Mutating an antibody Fv against the MHD2 domain of BAI1-associated protein 3

The target is the MHD2 domain of human BAI1-associated protein 3. Its sequence is: DEAVAPLMKYLDEKLALLNASLVKGNLSRVLEALWELLLQAILQALGANRDVSADFYSRFHFTLEALVSFFHAEGQGLPLESLRDGSYKRLKEELRLHKCSTRECIEQF

The site is mostly helical. It includes His61, Glu65, Ser69 and His72, then a loop carrying Ala73, Glu74, Gly75 and Gln76. Beyond the loop come Leu80, Glu81 and Tyr88, together with the basic residues Arg84, Lys89, Lys92, Arg96 and Lys99.

The binder is an antibody Fv, which starts as: VH: QITLKESGPTLVKPTQTLTLTCTVSGFSLTDYSVNWIRQPPGKALEWLGVISGLGNKSYNAAFMSRLTITKDNSKNQVVLTMNNMDPVDTATYYCARALMKPQPYVFGYWGQGTLVTVSS VL: DIQMTQSPSSLSASVGDRVTITCKASQDIADYLAWYQQKPGKAPKLLIYDADIRYTGVPDRFSGSGYGTDFTFTISSLQPEDIATYFCQQHFLKQVTFGQGTKLEIK

In silico complex, binder last:
Amino acid sequence: DEAVAPLMKYLDEKLALLNASLVKGNLSRVLEALWELLLQAILQALGANRDVSADFYSRFHFTLEALVSFFHAEGQGLPLESLRDGSYKRLKEELRLHKCSTRECIEQF
Amino acid sequence: QITLKESGPTLVKPTQTLTLTCTVSGFSLTDYSVNWIRQPPGKALEWLGVISGLGNKSYNAAFMSRLTITKDNSKNQVVLTMNNMDPVDTATYYCARALMKPQPYVFGYWGQGTLVTVSS
Amino acid sequence: DIQMTQSPSSLSASVGDRVTITCKASQDIADYLAWYQQKPGKAPKLLIYDADIRYTGVPDRFSGSGYGTDFTFTISSLQPEDIATYFCQQHFLKQVTFGQGTKLEIK
């Protein structure tokens, strides 16, 4: 999402500085904690705003991929296996269910 | 306009080392990963490995003992080195770049490919 | 490694037909699935990524669907220029893997 691009650039710069200053194991733990906090905040926000459009959920997909890419940092950050498991899987399923048409969702149940 | 082009020898003898160069244009190697992918004649594509913008390398486990990927950012070149070539390594070799940064492993840009034949 | 199994391995259809190709992943890959078109002697061309997102400039007749392990690629009305091999690729892990391909011919 273009709305988050300035934030992503700022975070990238500050995390690069932390990476230069921190023991490698400590940076990974900070990233894991931040990722989980972010996912919980997103899940809470989605729960509170259940009436948003299907179009919103489709566009939010791109924002989510930008966040995954940021925390993965081309292999310098968290591995994709970690980022795409746990709470993230629940979030992806929530987004999927809000994307599908009522007819398609009924057929899947 | 984003381009990638593979160059190097087209014929290699068994046990020799293959060196291929991917020359890129239209983007910086510090910004995007470059992947190497090969396709044996009539067979499926096989991902070989990647070098990231930051210089991190990852290799397909099946090939990692004989692969090295390096780059020179100022020359816009990424180099694949593969040791101990065998006739089964005959394939068209491609370099490829991600479509965009949020999708680093979706390949939107490909070189034309270069066929490398391994035979006596 | 995540294995990608395509079916059918070859397919013959008439212009105007609806064509369906399937791809099955050996594990749950959510929507991290791409589809490519490859014509003889050419590099692959990206058509669809994230299971159902058409890349810019790809005609509307091409579509994708699926989630988890089972994915479908559809050409709604086959055109003569669609003769090619089509293959899927998981992009759930850094070590990507490709399906073996489906060769599409026009009757």

Binder residues are marked VH or VL, and residues without a chain label belong to the target. Numbering is sequential along each chain and follows no antibody scheme. Every structure and every change in binding described here is a prediction, not a measurement.

At the start, CDR-H2 faces the target loop, CDR-H3 lies around Glu65 and His72, and VL covers the basic patch. Each mutant is built on, and compared with, the best design so far, called the baseline.

The first mutant combines VL Tyr49 to Ser with VL Phe92 to Glu, and it is a poorer predicted binder. In the baseline, the framework residue VL Tyr49 only grazes Phe62, while VL Phe92 in CDR-L3 rests against Arg84 and hydrogen bonds to it through the backbone. The mutant cannot be placed reliably on the target, so there are no new contacts to read, and neither mutation can be blamed alone. Both are dropped.

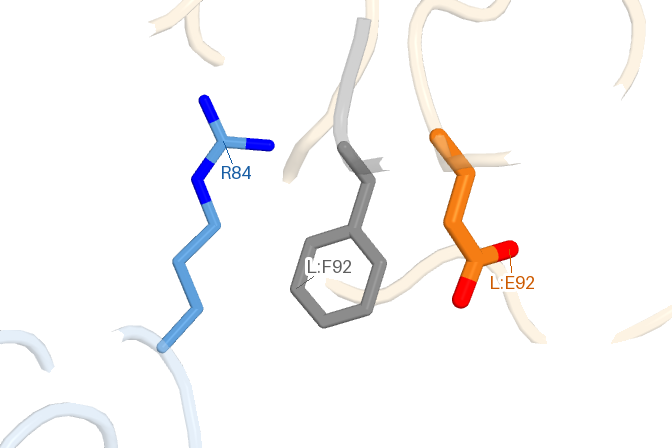
VL Phe92 to Glu beside Arg84, with the old side chain in gray, the new one in orange and the target in blue. Dashes in these pictures mark polar contacts in a single prediction; the text follows the consensus of the predictions, so the two can differ.

VH Leu54 to Arg, in CDR-H2, is predicted to be harmless but brings no gain. The leucine lies against Gln76, whereas the arginine hydrogen bonds to Glu74 through its backbone. Opposite charges might suggest a salt bridge, but none appears. The baseline stays.

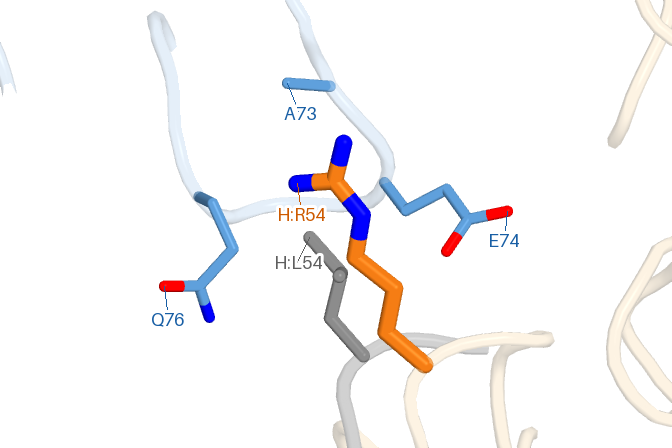
VH Leu54 to Arg, with Ala73, Glu74 and Gln76.

Pairing VL Ala30 to Asp with VL Lys94 to Asp gives a far better predicted binder. In CDR-L1, VL Ala30 has no lasting contact, but VL Asp30 forms a salt bridge with Lys89. In CDR-L3, VL Lys94 only brushes Gly75 and Leu80, but VL Asp94 hydrogen bonds to His72. Extra negative charge plausibly suits a surface so rich in lysine and arginine, although the gain cannot be divided between the mutations. CDR-H2 also shifts some contact from Gln76 to Glu74. Both aspartates enter the baseline.

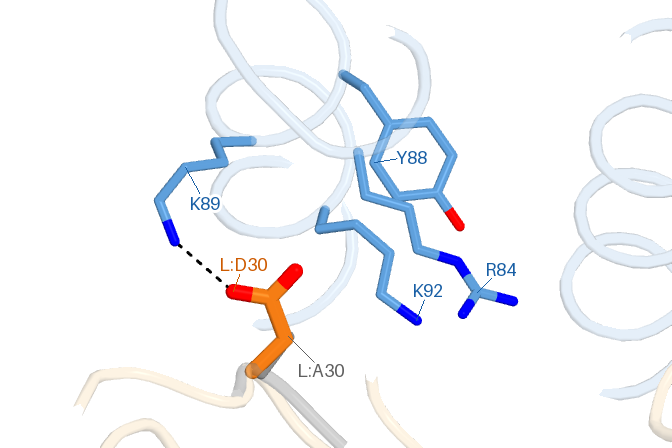
VL Ala30 to Asp, with Arg84, Tyr88, Lys89 and Lys92.

In CDR-H3, VH Lys101 to His makes neither a better nor a poorer predicted binder. The lysine skims Ser69, and the histidine skims Ser69 and Glu74. Neither engages the target firmly, which may be why the exchange matters so little. The lysine is retained.

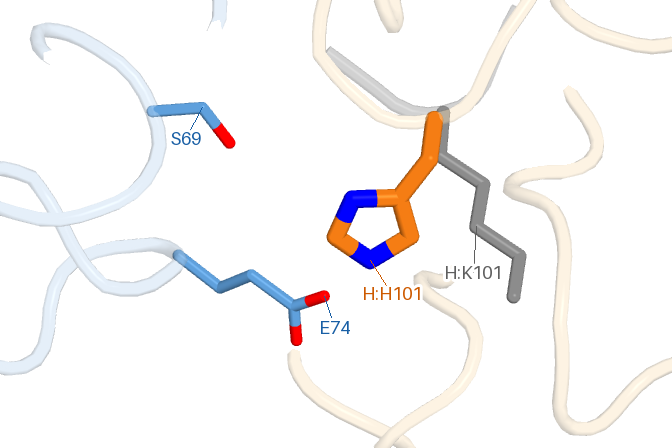
VH Lys101 to His, near Ser69 and Glu74.

VH Leu54 to Asn is predicted to be helpful. In this baseline the leucine simply leans on Glu74. Asparagine keeps that contact, hydrogen bonds to Glu74 through its side chain and backbone, and also bonds to the backbone of Ala73. Its amide can both donate and accept hydrogen bonds, which probably suits this polar loop better than a hydrocarbon of similar size. VH Asn54 is carried forward.

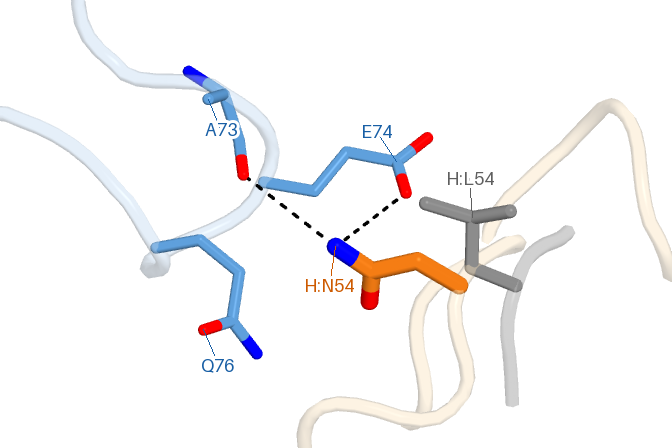
VH Leu54 to Asn, with Ala73, Glu74 and Gln76.

Changing VH Gln103 to Arg is predicted to be neutral. Both side chains sit against Glu65 from CDR-H3, and the longer arginine adds a hydrogen bond to His61. Meanwhile VL Asp50 loses its packing against His61, so the gain may be offset. The baseline keeps its glutamine.

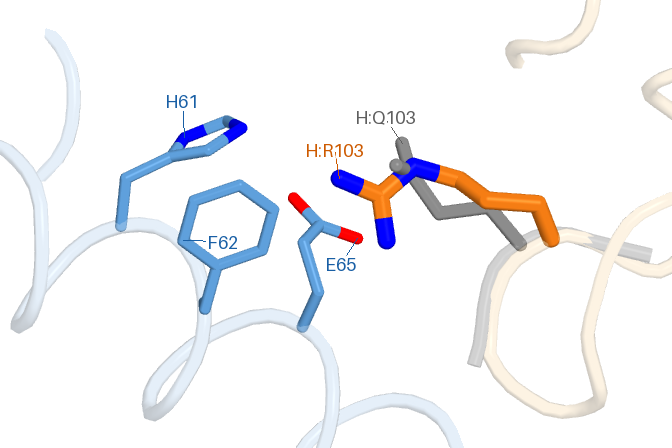
VH Gln103 to Arg, with His61, Phe62 and Glu65.

VH Met100 to Gly is predicted to be harmless. Neither residue holds a persistent contact with the target, so this CDR-H3 side chain seems dispensable. Contacts rearrange elsewhere in VH without a net benefit, and the mutation is not kept.

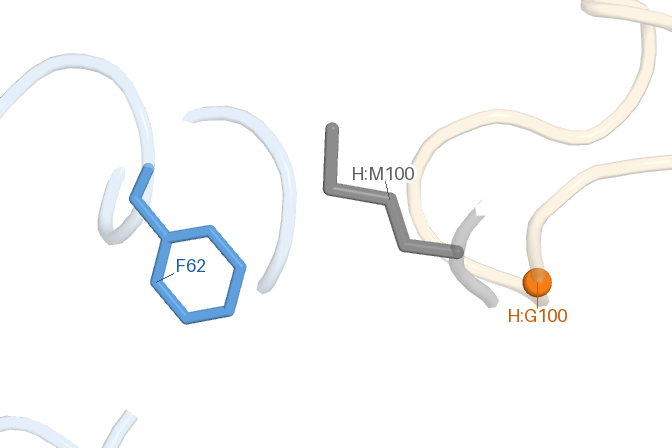
VH Met100 to Gly, near Phe62.

With VL Phe92 to Met, predicted binding is about the same. Methionine preserves the packing against Arg84 and the backbone hydrogen bond to it. A flexible nonpolar side chain can apparently stand in for the aromatic ring. With nothing gained, phenylalanine stays.

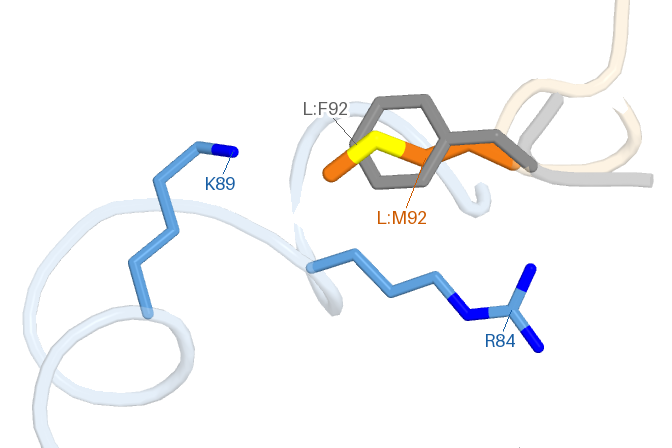
VL Phe92 to Met, with Arg84 and Lys89.

Mutating VH Asn54 to Lys yields a poorer predicted binder. The asparagine's hydrogen bonds to Ala73 and Glu74 disappear, and the lysine makes only glancing contact with Glu74. VH Ser52 and VH Asn56 pick up hydrogen bonds to Glu74, but evidently do not compensate. Hydrogen bond geometry seems to matter more here than complementary charge. The baseline is unchanged.

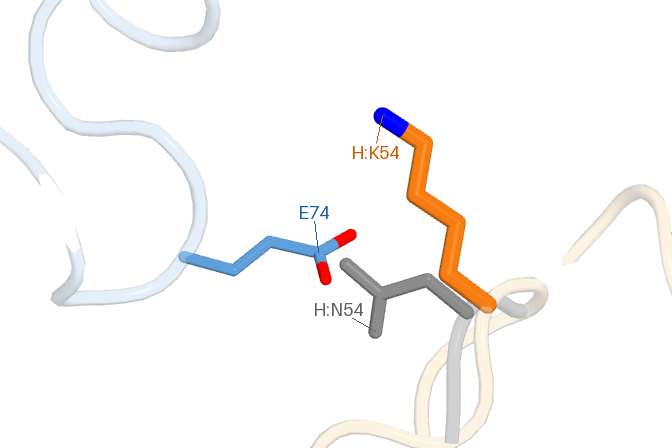
VH Asn54 to Lys beside Glu74, with the old binder laid onto the new pose.

VH Asn54 to Tyr is predicted to be harmful. The tyrosine retains the bond from its own backbone to Glu74, but loses the side-chain contacts with Ala73 and Glu74. Its hydroxyl sits at the far end of a rigid ring, probably too distant to replace the short amide. Asparagine remains.

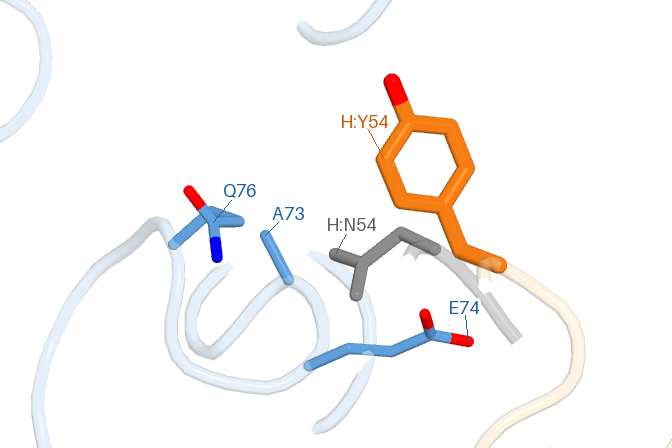
VH Asn54 to Tyr, with Ala73, Glu74 and Gln76.

The mutant carrying both VH Asn54 to Tyr and VL Asp94 to Lys is a poorer predicted binder. The tyrosine now lies against Gln76, with no hydrogen bond to the loop. The lysine gives up the aspartate's bond to His72 and only grazes Gly75 and Leu80. Because the tyrosine is already unfavorable alone, this result does not establish what VL Asp94 is worth. Neither mutation is kept.

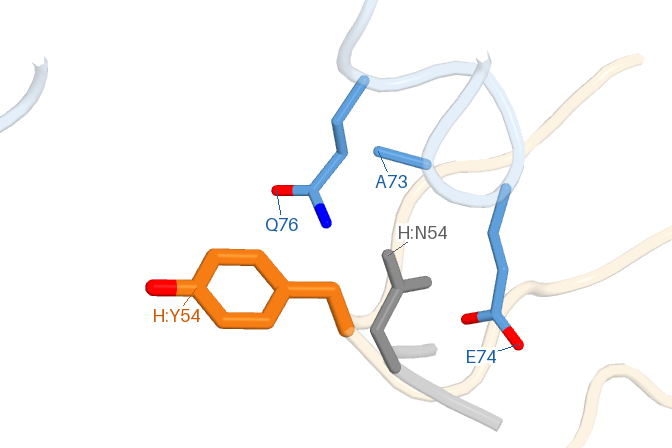
VH Asn54 to Tyr in the double mutant, with Ala73, Glu74 and Gln76.

In CDR-L1, VL Tyr32 to Asp is predicted to be very harmful. The tyrosine nestles among Glu65, Arg84, Tyr88 and Lys92, hydrogen bonding to Glu65 and Tyr88. The mutant has no dependable modelled arrangement on the target, so any explanation is tentative. One possibility is that a carboxylate is poorly tolerated in an enclosed spot near the acidic Glu65. The baseline stands.

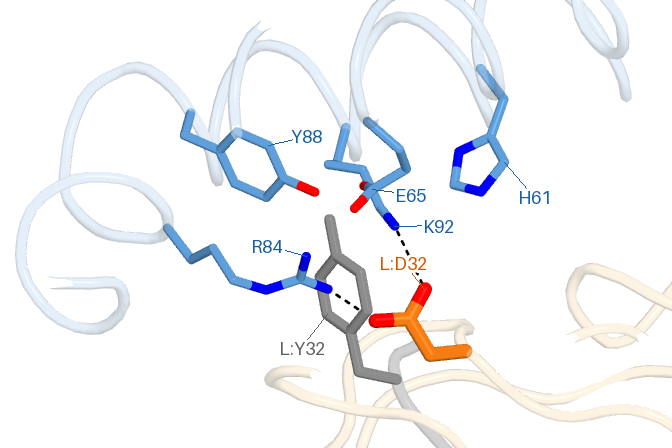
VL Tyr32 to Asp, with His61, Glu65, Arg84, Tyr88 and Lys92.

VL Tyr32 to Ser is predicted to be harmless. Serine loses the tyrosine's hydrogen bonds and packing, leaving only a faint touch on Arg84, and the contacts do not explain why this costs so little. The comparison suggests that the trouble with aspartate is its charge more than the missing ring. A residue rich in contacts is not necessarily essential. Serine offers no advantage, so tyrosine stays.

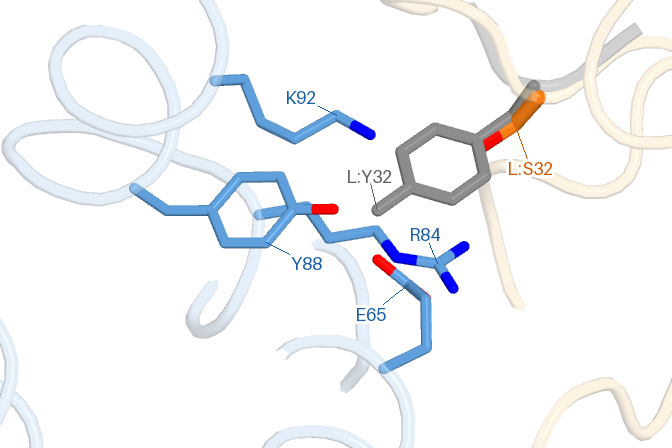
VL Tyr32 to Ser, with Glu65, Arg84, Tyr88 and Lys92.

In CDR-H2, VH Ser52 to Tyr makes a better predicted binder. Serine rests against Glu74 alone, while tyrosine spans both Glu74 and His72. The broad ring probably helps by covering surface that the small side chain cannot reach, and no contact is lost elsewhere. VH Tyr52 joins the baseline.

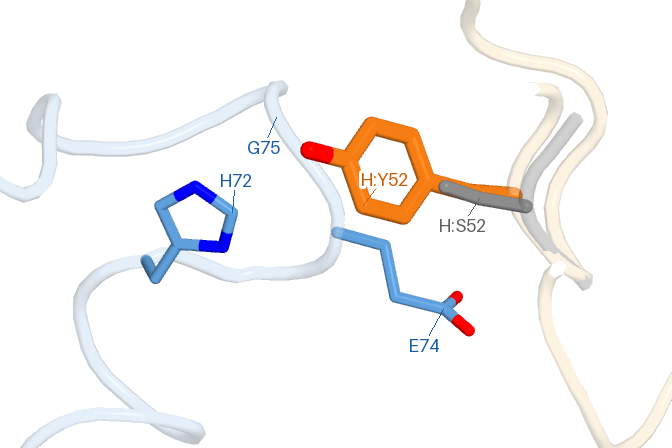
VH Ser52 to Tyr, with His72, Glu74 and Gly75.

Together, VH Gln103 to Tyr and VL Asp28 to Trp are predicted to be neutral. The tyrosine keeps contact with Glu65, reaches Phe62 and hydrogen bonds to His61. The tryptophan hardly meets Lys89, forfeiting the aspartate's salt bridge and backbone hydrogen bond to it. A gain in VH may cancel a loss in VL, but neither mutation is tested alone. The pair is set aside.

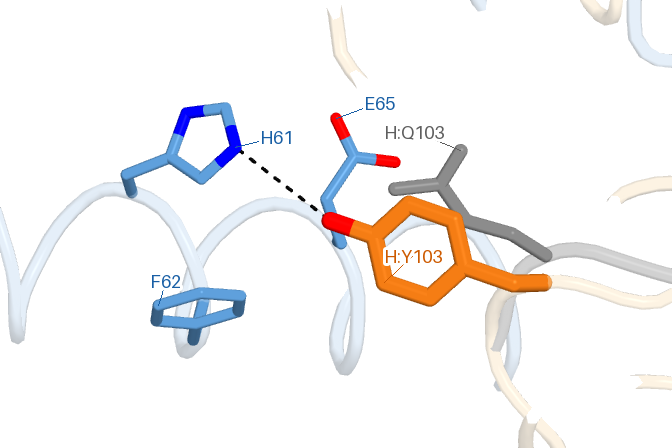
VH Gln103 to Tyr, with His61, Phe62 and Glu65.

Combining VH Tyr52 to Lys with VH Asn54 to Lys produces a poorer predicted binder. VH Lys52 still lies against Glu74 but no longer covers His72. VH Lys54 keeps packing and a backbone hydrogen bond with Glu74, but lacks the asparagine's bonds to the backbone of Ala73 and Glu74. Neither lysine forms a salt bridge. The result agrees with the earlier VH Lys54 mutant and leaves the separate cost of VH Lys52 unknown. Both are dropped.

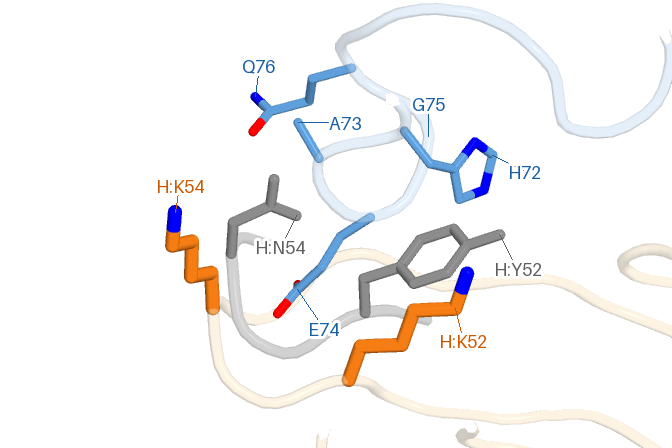
VH Tyr52 to Lys and VH Asn54 to Lys, with His72, Ala73, Glu74, Gly75 and Gln76.

VL Leu93 to Ser, in CDR-L3, is predicted to be harmless. Serine touches Glu81 as leucine does, suggesting that this contact needs no large hydrophobic group. The baseline keeps leucine.

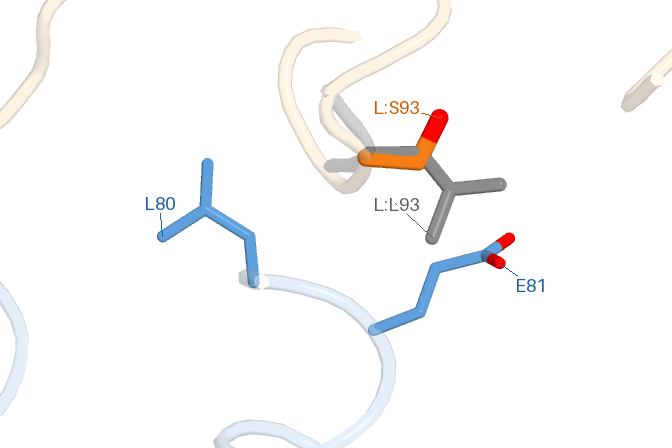
VL Leu93 to Ser, near Leu80 and Glu81.

Changing VL His91 to Ser leaves predicted binding about where it is. Either residue hydrogen bonds to Arg84 through its backbone, which probably explains why the side chain can be exchanged. The mutation is not carried forward.

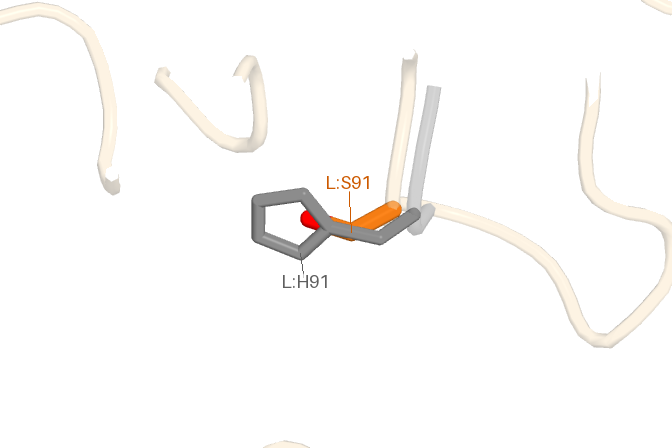
VL His91 to Ser, with no target residue close enough to be drawn.

The best design overall carries VH Ser52 to Tyr, VH Leu54 to Asn, VL Ala30 to Asp and VL Lys94 to Asp. It is a far better predicted binder than the start, although confidence in its modelled interface is only moderate. Its sequence is: VH: QITLKESGPTLVKPTQTLTLTCTVSGFSLTDYSVNWIRQPPGKALEWLGVIYGNGNKSYNAAFMSRLTITKDNSKNQVVLTMNNMDPVDTATYYCARALMKPQPYVFGYWGQGTLVTVSS VL: DIQMTQSPSSLSASVGDRVTITCKASQDIDDYLAWYQQKPGKAPKLLIYDADIRYTGVPDRFSGSGYGTDFTFTISSLQPEDIATYFCQQHFLDQVTFGQGTKLEIK

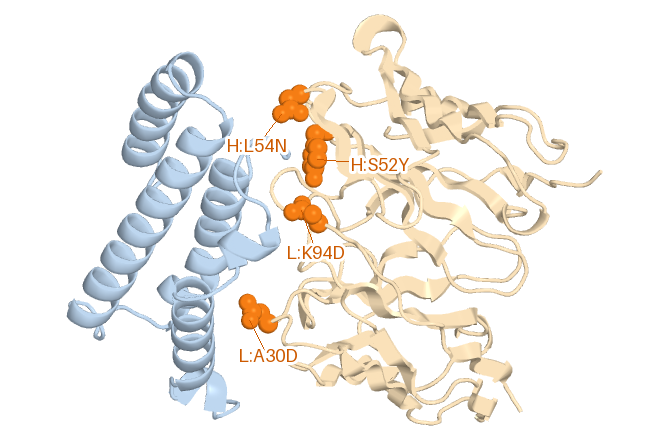
The whole final complex, with the target in pale blue, the binder in pale orange and the side chains that differ from the start as orange spheres.

Around His72 and the adjoining loop, the predictions favor close packing and well-placed hydrogen bonds. That means a tyrosine at VH 52 to cover His72 and Glu74, and a short amide at VH 54 to bond with the loop backbone. In VL they favor aspartates at positions 30 and 94, supported as a pair, which meet Lys89 and His72 respectively. These accompany the salt bridges from VL Asp28, VL Asp31 and VL Asp52 to Lys89, Lys92 and Lys99, whose individual worth is untested.

Arg84 is held by the backbone of VL 91 and VL 92, with either phenylalanine or methionine at VL 92 lying against it. VH 100, VH 101, VH 103, VL 91 and VL 93 tolerate the replacements tried, and VL 32 accepts tyrosine or serine. The predictions disfavor lysine or tyrosine in place of VH Asn54, paired lysines at VH 52 and VH 54, and VL Ser49 combined with VL Glu92. Above all they disfavor aspartate at VL 32 beside Glu65, so negative charge appears to suit this target only where its immediate neighbors can accommodate it.